# Side-chain swaps in a minibinder against a stress-response A/B barrel protein

A loop phenylalanine lay at the centre of the site on the target, a stress-response A/B barrel domain-containing protein from leotiomyceta. Helices 1 and 3 of a 68-residue minibinder met around it.

Target sequence: MTIVHIVLFEFAADADAEAVNDICKRMLNLSNTCRHPENGQQYVFNGMGGKNNSPEGHDGGLTHAFISHFVSEADRKYYLEKDPVHLAFVESVKPLVKLLKVVDFEDGVF

Starting design: SEVEREKRAYIEIIRIFLAQMKAAPGKYDQKEVRRLQKKLDRMLGAGDPSLEQARNLAIEVNNFKNSQ

Co-folded model of the target and the binder:
């Protein structure tokens, strides 16, 4: 089973809209730019992401959601802890973000 | 085994991306989506694929999806 990695952002209300859009594009592009240390191949599989349009009033102010997939815990661990492309991205997103939530799961595991 | 778990994960990823691209014909060239679906069907129909075969197809699908 894949590991589903969900990243939820609240971008600051005063964040530059073009900067936010650029960050969103770069988030999706991590699937191209993050490379596995042992073989240089892609290992982050980004499926989708976008601006929150939920009408229910239960989003807590979150503005954007992104979903990535990992094939193993080892790949997720490398991404989170070591991958220099991902770590640089994290530093570039910090000034724009008011709140970050992350939820990971394997489908059907409760 | 770990190899079998990872192989299934790659196949799952391929299916997810193909389903997403089929649902968005205005964004993704459906001729190419069908070609990629046929590659998956052929790989699975030829017997038990290797981990490398599953990974390489997942990367090919990922590259196509991100190029659009």
């Amino acid at each position: 089973m894949t590991i589903v990695h969900i990243v939820l952002f609240e971008f600051a209300a005063d964040a530059d809209a073009e900067a936010v859009n650029d960050i969103c594009k770069r988030m999706l592009n991590l699937s191209n730019t993050c490379r596995h240390p042992e073989n240089g191949q892609q290992y982050v599989f980004n499926g989708m992401g976008g601006k929150n349009n939920s009408p229910e009033g239960h989003d807590g102010g979150l503005t954007h959601a992104f979903i990535s997939h990992f094939v193993s815990e080892a790949d997720r661990k490398y991404y989170l802890e070591k991958d220099p492309v991902h770590l640089a991205f994290v530093e570039s997103v910090k000034p724009l973000v008011k709140l970050l939530k992350v939820v990971d799961f394997e489908d059907g595991v409760f | 085994s770990e190899v079998e778990r990872e192989k299934r994960a790659y196949i799952e990823i391929i299916r997810i991306f193909l389903a997403q691209m089929k649902a968005a014909p205005g964004k993704y060239d459906q001729k190419e989506v069908r070609r990629l679906q046929k590659k998956l069907d052929r790989m699975l129909g030829a017997g038990d694929p290797s981990l490398e075969q599953a990974r390489n197809l997942a990367i090919e699908v990922n590259n196509f999806k991100n190029s659009q």

In each round, a script made one swap in the best design so far. The structures and binding outcomes were all predictions, with no affinity measurements behind them.

## 1. p.Asn63Phe

The swap p.Asn63Phe in helix 3 left predicted binding about the same. Asparagine had hydrogen-bonded to target Gln42, whereas the phenyl ring only grazed target Asn32 and Gln42. That bond appeared dispensable, but the ring offered no advantage, and the starting design was retained.

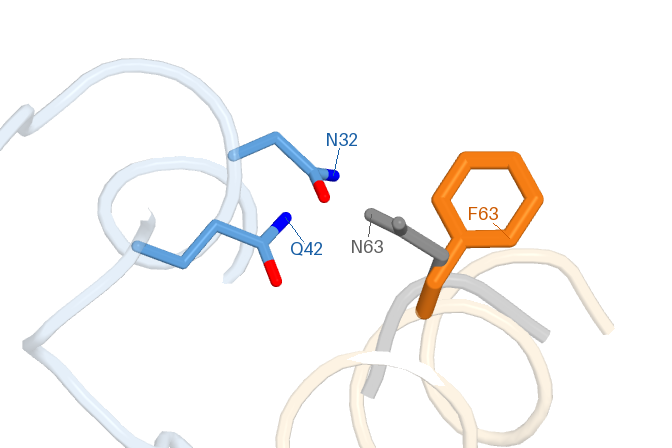
The swap p.Asn63Phe, with the old side chain in gray, the new one in orange, and target Asn32 and Gln42 in blue. The close-ups each come from a single predicted structure, whose polar contacts are dashed; the description keeps to bonds found in a majority of the models.

## 2. p.Ile13Tyr

Predicted binding was weaker with p.Ile13Tyr in helix 1. Isoleucine had nestled against target Thr2, Phe45 and His69; tyrosine lay against Phe45 and Asn46 instead. Binder Phe17 also lost contact with target Phe45 and Gly47, suggesting that the larger ring crowded its neighbour. Isoleucine stayed.

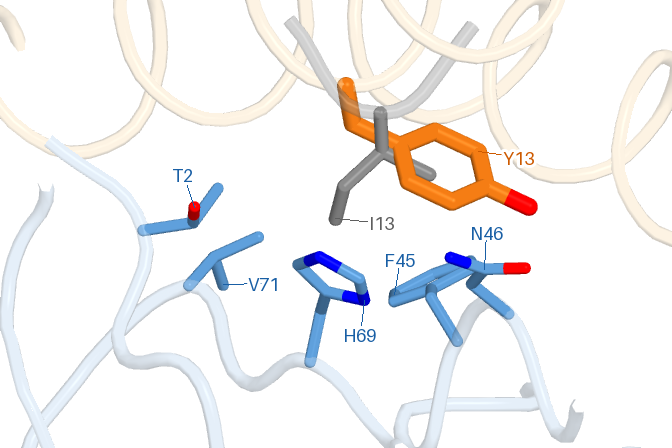
Binder p.Ile13Tyr among target Thr2, Phe45, Asn46, His69 and Val71.

## 3. p.Asn62Gln

With p.Asn62Gln in helix 3, the modelled interaction got much stronger. Asparagine had simply rested against target Phe45. Glutamine kept that contact and hydrogen-bonded to target Gln42 and the backbone of target Ser31, Val44 and Asn46. Its extra methylene probably brought the amide within reach of these groups. Binder Asn56 also gained a hydrogen bond to target Gln41. The swap was carried forward.

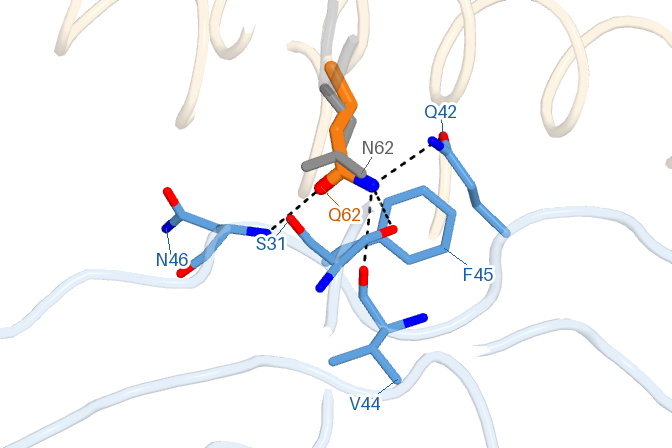
Binder p.Asn62Gln with target Ser31, Gln42, Val44, Phe45 and Asn46.

## 4. p.Asn56Asp

The modelled interaction was essentially unchanged by p.Asn56Asp in helix 3. Aspartate gave up the hydrogen bond to target Gln41 and only brushed that residue, implying that the newly formed bond contributed little. The swap was not kept.

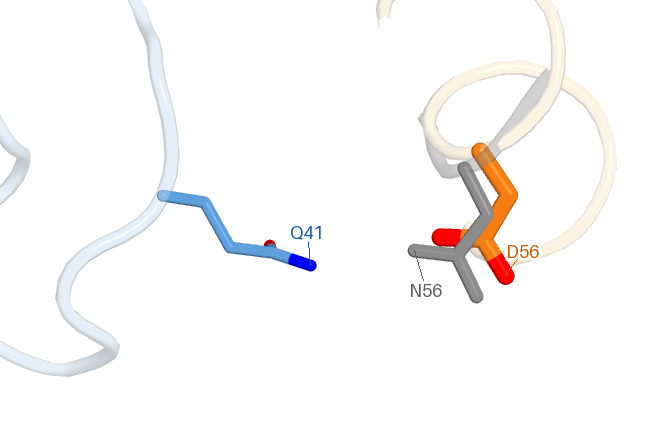
Binder p.Asn56Asp beside target Gln41.

## 5. p.Tyr10Gln

In helix 1, p.Tyr10Gln made predicted binding weaker. Both side chains contacted target Phe45 and Val71, but a flexible amide probably covered this hydrophobic patch less well than an aromatic ring. Binder Gln62 also lost its hydrogen bond to target Gln42, which may have added to the cost. Tyrosine was retained.

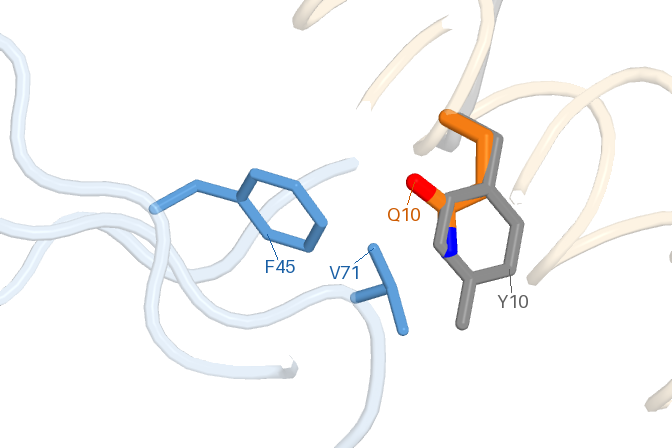
Binder p.Tyr10Gln with target Phe45 and Val71.

## 6. p.Ala54Leu

Predicted binding was stronger after p.Ala54Leu in helix 3. Neither residue touched the target consistently, so direct contact did not explain the gain. Elsewhere, binder Phe17 and Gln20 regained contact with target Gly47 and Met48, respectively. Leucine may have acted indirectly, by adjusting how the binder's helices fitted together. This variant became the best design so far.

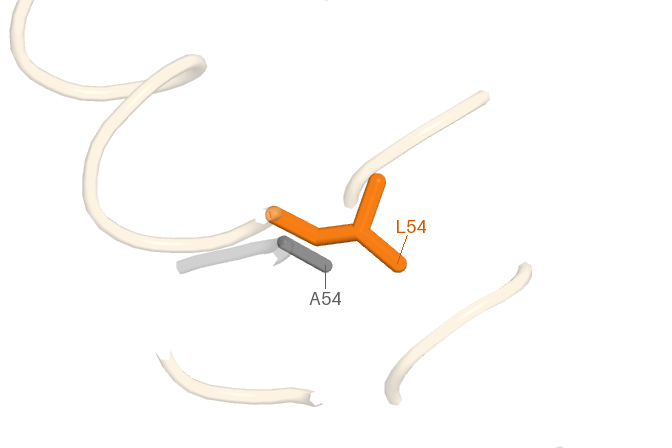
Binder p.Ala54Leu, with no target residue near enough to be drawn.

## 7. p.Lys65Leu

Introducing p.Lys65Leu near the end of helix 3 made no appreciable difference to predicted binding. Lysine's hydrogen bond to the backbone of target Gly47 gave way to a glancing contact with target Asn46. The bond was apparently worth little, perhaps because water competed for it. Lysine remained.

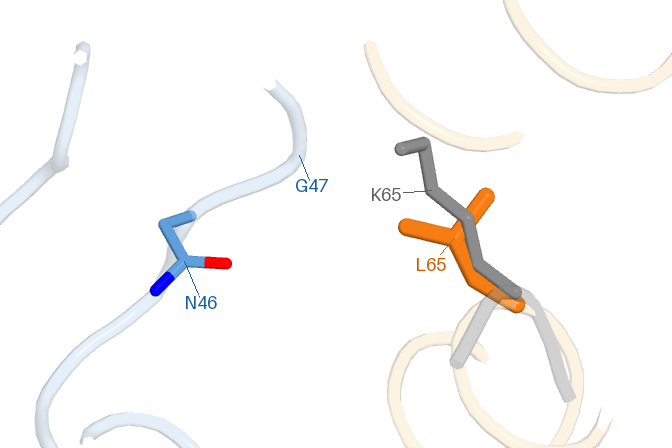
Binder p.Lys65Leu near target Asn46 and Gly47.

## 8. p.Ile13Trp

The modelled interaction got much weaker with p.Ile13Trp in helix 1. Tryptophan still met target Phe45 and His69, but exchanged Thr2 for Asn46. Binder Glu12 lost its packing against target Thr2, as did binder Phe17 against target Phe45. Together with the tyrosine result, this suggested a space too tight for bulky aromatics. The swap was discarded.

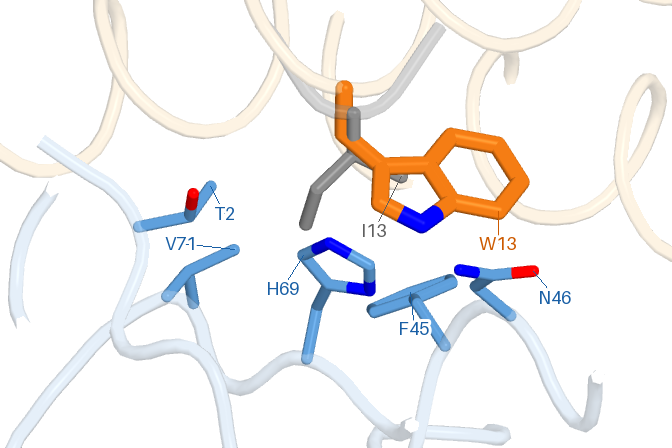
Binder p.Ile13Trp among target Thr2, Phe45, Asn46, His69 and Val71.

## 9. p.Arg5Leu

Early in helix 1, p.Arg5Leu led to weaker predicted binding. Arginine had formed a salt bridge with target Glu106, while the shorter, uncharged leucine scarcely reached target Met1. Loss of the charge pair was the likeliest cause, although contacts with target Gly47 and Met48 also disappeared. Arginine was kept.

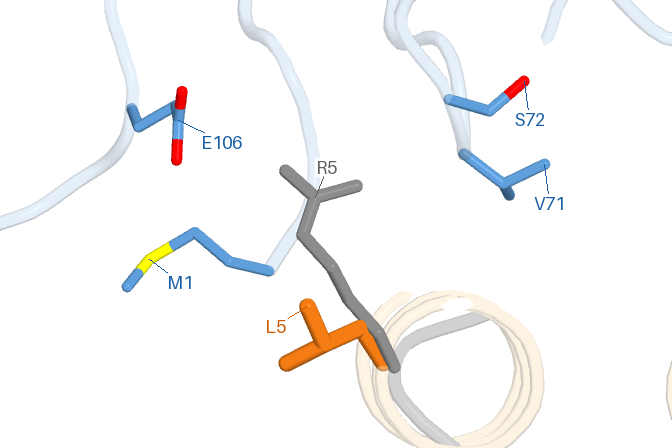
Binder p.Arg5Leu with target Met1, Val71, Ser72 and Glu106.

## 10. p.Gln62Thr

After p.Gln62Thr in helix 3, predicted binding was much weaker than for the best design so far. Threonine preserved the contact with target Phe45 but lost the hydrogen bonds to target Gln42 and the backbone of Val44 and Asn46. Like asparagine, it was presumably too short to reach them, and its branched side chain may also have suited the helix poorly. Glutamine stayed.

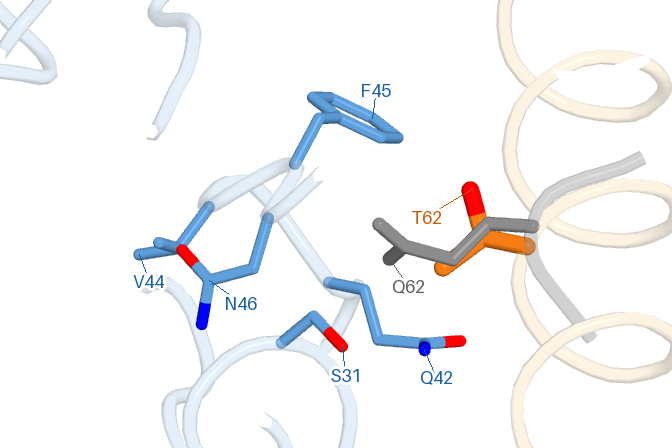
Binder p.Gln62Thr with target Ser31, Gln42, Val44, Phe45 and Asn46.

## 11. p.Phe17Met

The helix 1 swap p.Phe17Met made the modelled interaction stronger. Phenylalanine had spanned target Phe45, Asn46 and Gly47, whereas methionine leaned on Asn46 alone. Binder Ile13 shifted its packing from target Thr2 to Asn46, and binder Gln20 left target Met48 and hydrogen-bonded to Asn46. The slimmer, flexible side chain may have let its neighbours settle around this part of the loop. The swap was carried forward.

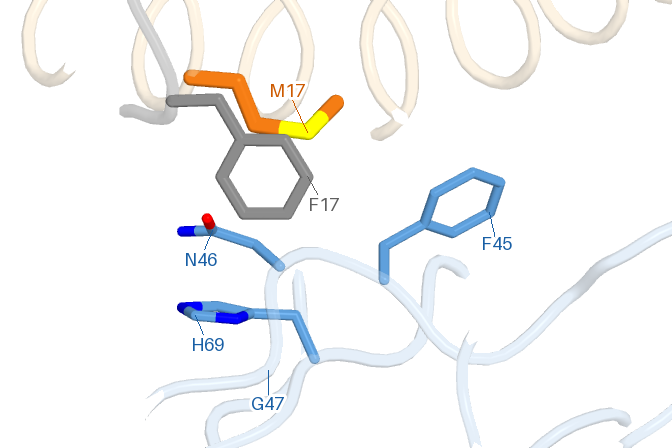
Binder p.Phe17Met beside target Phe45, Asn46, Gly47 and His69.

## 12. p.Glu2Lys

Predicted binding held about level with p.Glu2Lys at the start of helix 1. Neither side chain made lasting contact with the target, which probably explained why reversing the charge mattered so little. The swap was not adopted.

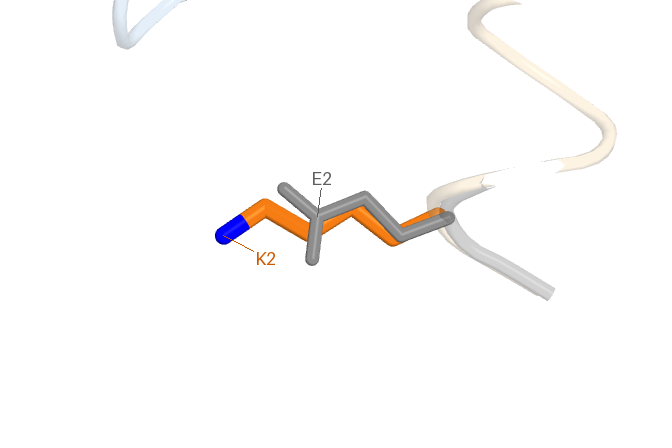
Binder p.Glu2Lys, with no target residue close enough to be shown.

## 13. p.Glu12Pro

With p.Glu12Pro in helix 1, the modelled interaction got weaker. Glutamate had lain against target Thr2 and hydrogen-bonded to its backbone; proline only skimmed that residue. Removing a negative charge near target Asp107 evidently did not make up for the loss, and proline, lacking a backbone NH, may have strained the helix. Glutamate remained.

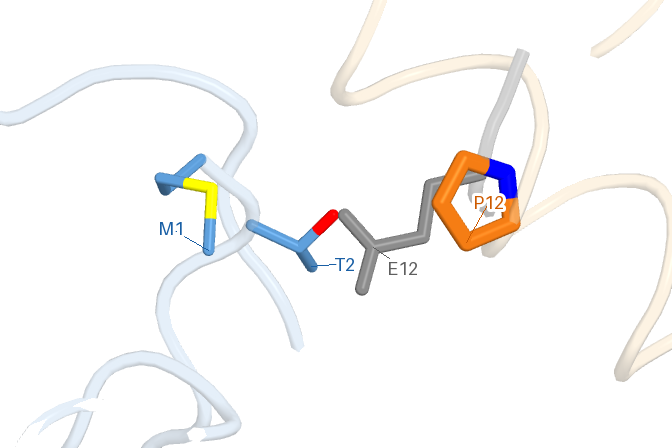
Binder p.Glu12Pro near target Met1 and Thr2.

## 14. p.Asn56Ser

The swap p.Asn56Ser in helix 3 left the modelled interaction much as it was. The hydrogen bond to target Gln41 vanished, and serine found no regular partner on the target. As with aspartate, the bond seemed expendable. The best design so far was unchanged.

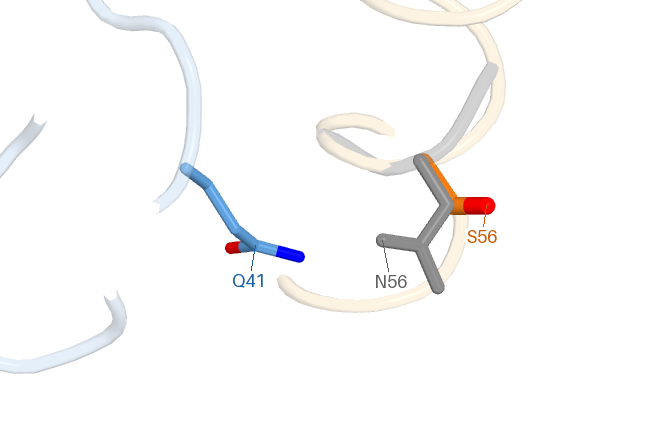
Binder p.Asn56Ser and target Gln41.

## 15. p.Ala9Gln

Predicted binding became much weaker with p.Ala9Gln in helix 1. Alanine had sat against target Thr2 and Val71. Glutamine kept Val71 and hydrogen-bonded to the backbone of target Met1, but both it and binder Glu12 lost their packing against target Thr2. The long side chain may have displaced the target's N-terminus. Alanine was retained.

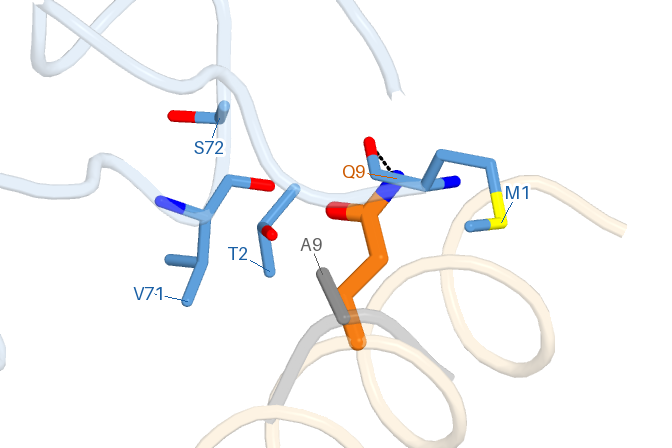
Binder p.Ala9Gln with target Met1, Thr2, Val71 and Ser72.

## 16. p.Ala9Asn

At the same position, p.Ala9Asn left predicted binding roughly unaltered. Asparagine preserved alanine's contacts with target Thr2 and Val71 and hydrogen-bonded to the backbone of target Met1 and Val71. The shorter amide apparently fitted where glutamine had not, though its bonds may only have repaid the cost of shedding water. The swap was not kept.

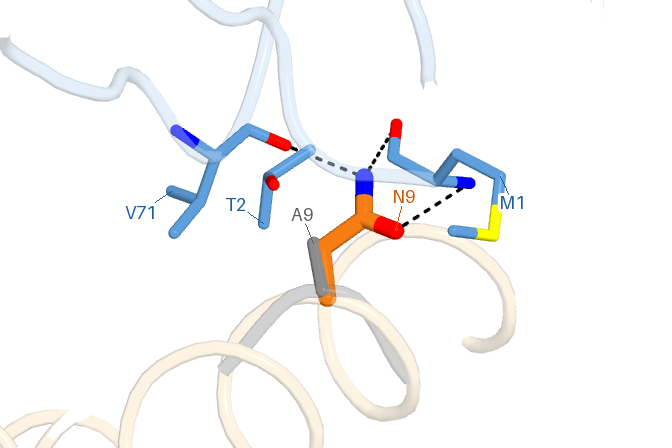
Binder p.Ala9Asn with target Met1, Thr2 and Val71.

## The resulting design

The overall best design combined p.Asn62Gln, p.Ala54Leu and p.Phe17Met, and its predicted binding was much stronger than that of the starting design.

Final sequence: SEVEREKRAYIEIIRIMLAQMKAAPGKYDQKEVRRLQKKLDRMLGAGDPSLEQLRNLAIEVQNFKNSQ

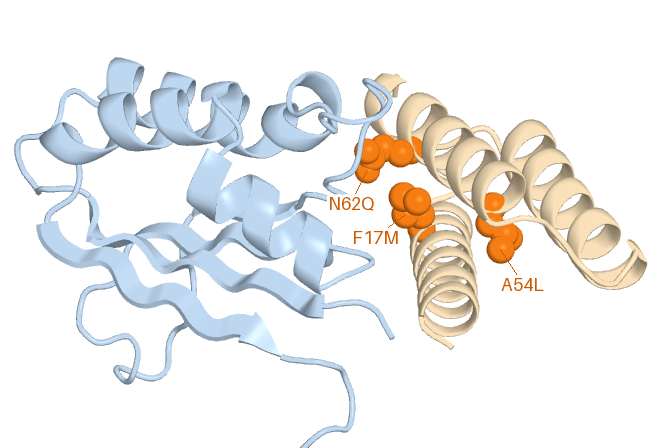
The final complex, with the target in pale blue, the binder in pale orange and side chains that differ from the start as orange spheres.

## What the target wanted from a binder

The predictions most clearly favored glutamine at binder position 62, apparently long enough to bond to the loop backbone flanking target Phe45. They also favored hydrophobic cover for that ring from binder Tyr10 and Ile13. Binder Arg5 supplied a positive partner for target Glu106, and binder Glu12 a hydrogen-bond acceptor for the backbone of target Thr2. Flexible methionine was preferred at binder position 17, and leucine at 54, away from direct contact. Hydrogen bonds from binder positions 56, 63 and 65 were individually dispensable.

In the binder, the predictions argued against shorter side chains at 62, bulky aromatics at 13, proline at 12, and removal of the ring at 10 or the charge at 5. Position 9 accommodated alanine or asparagine, but the longer glutamine was best avoided.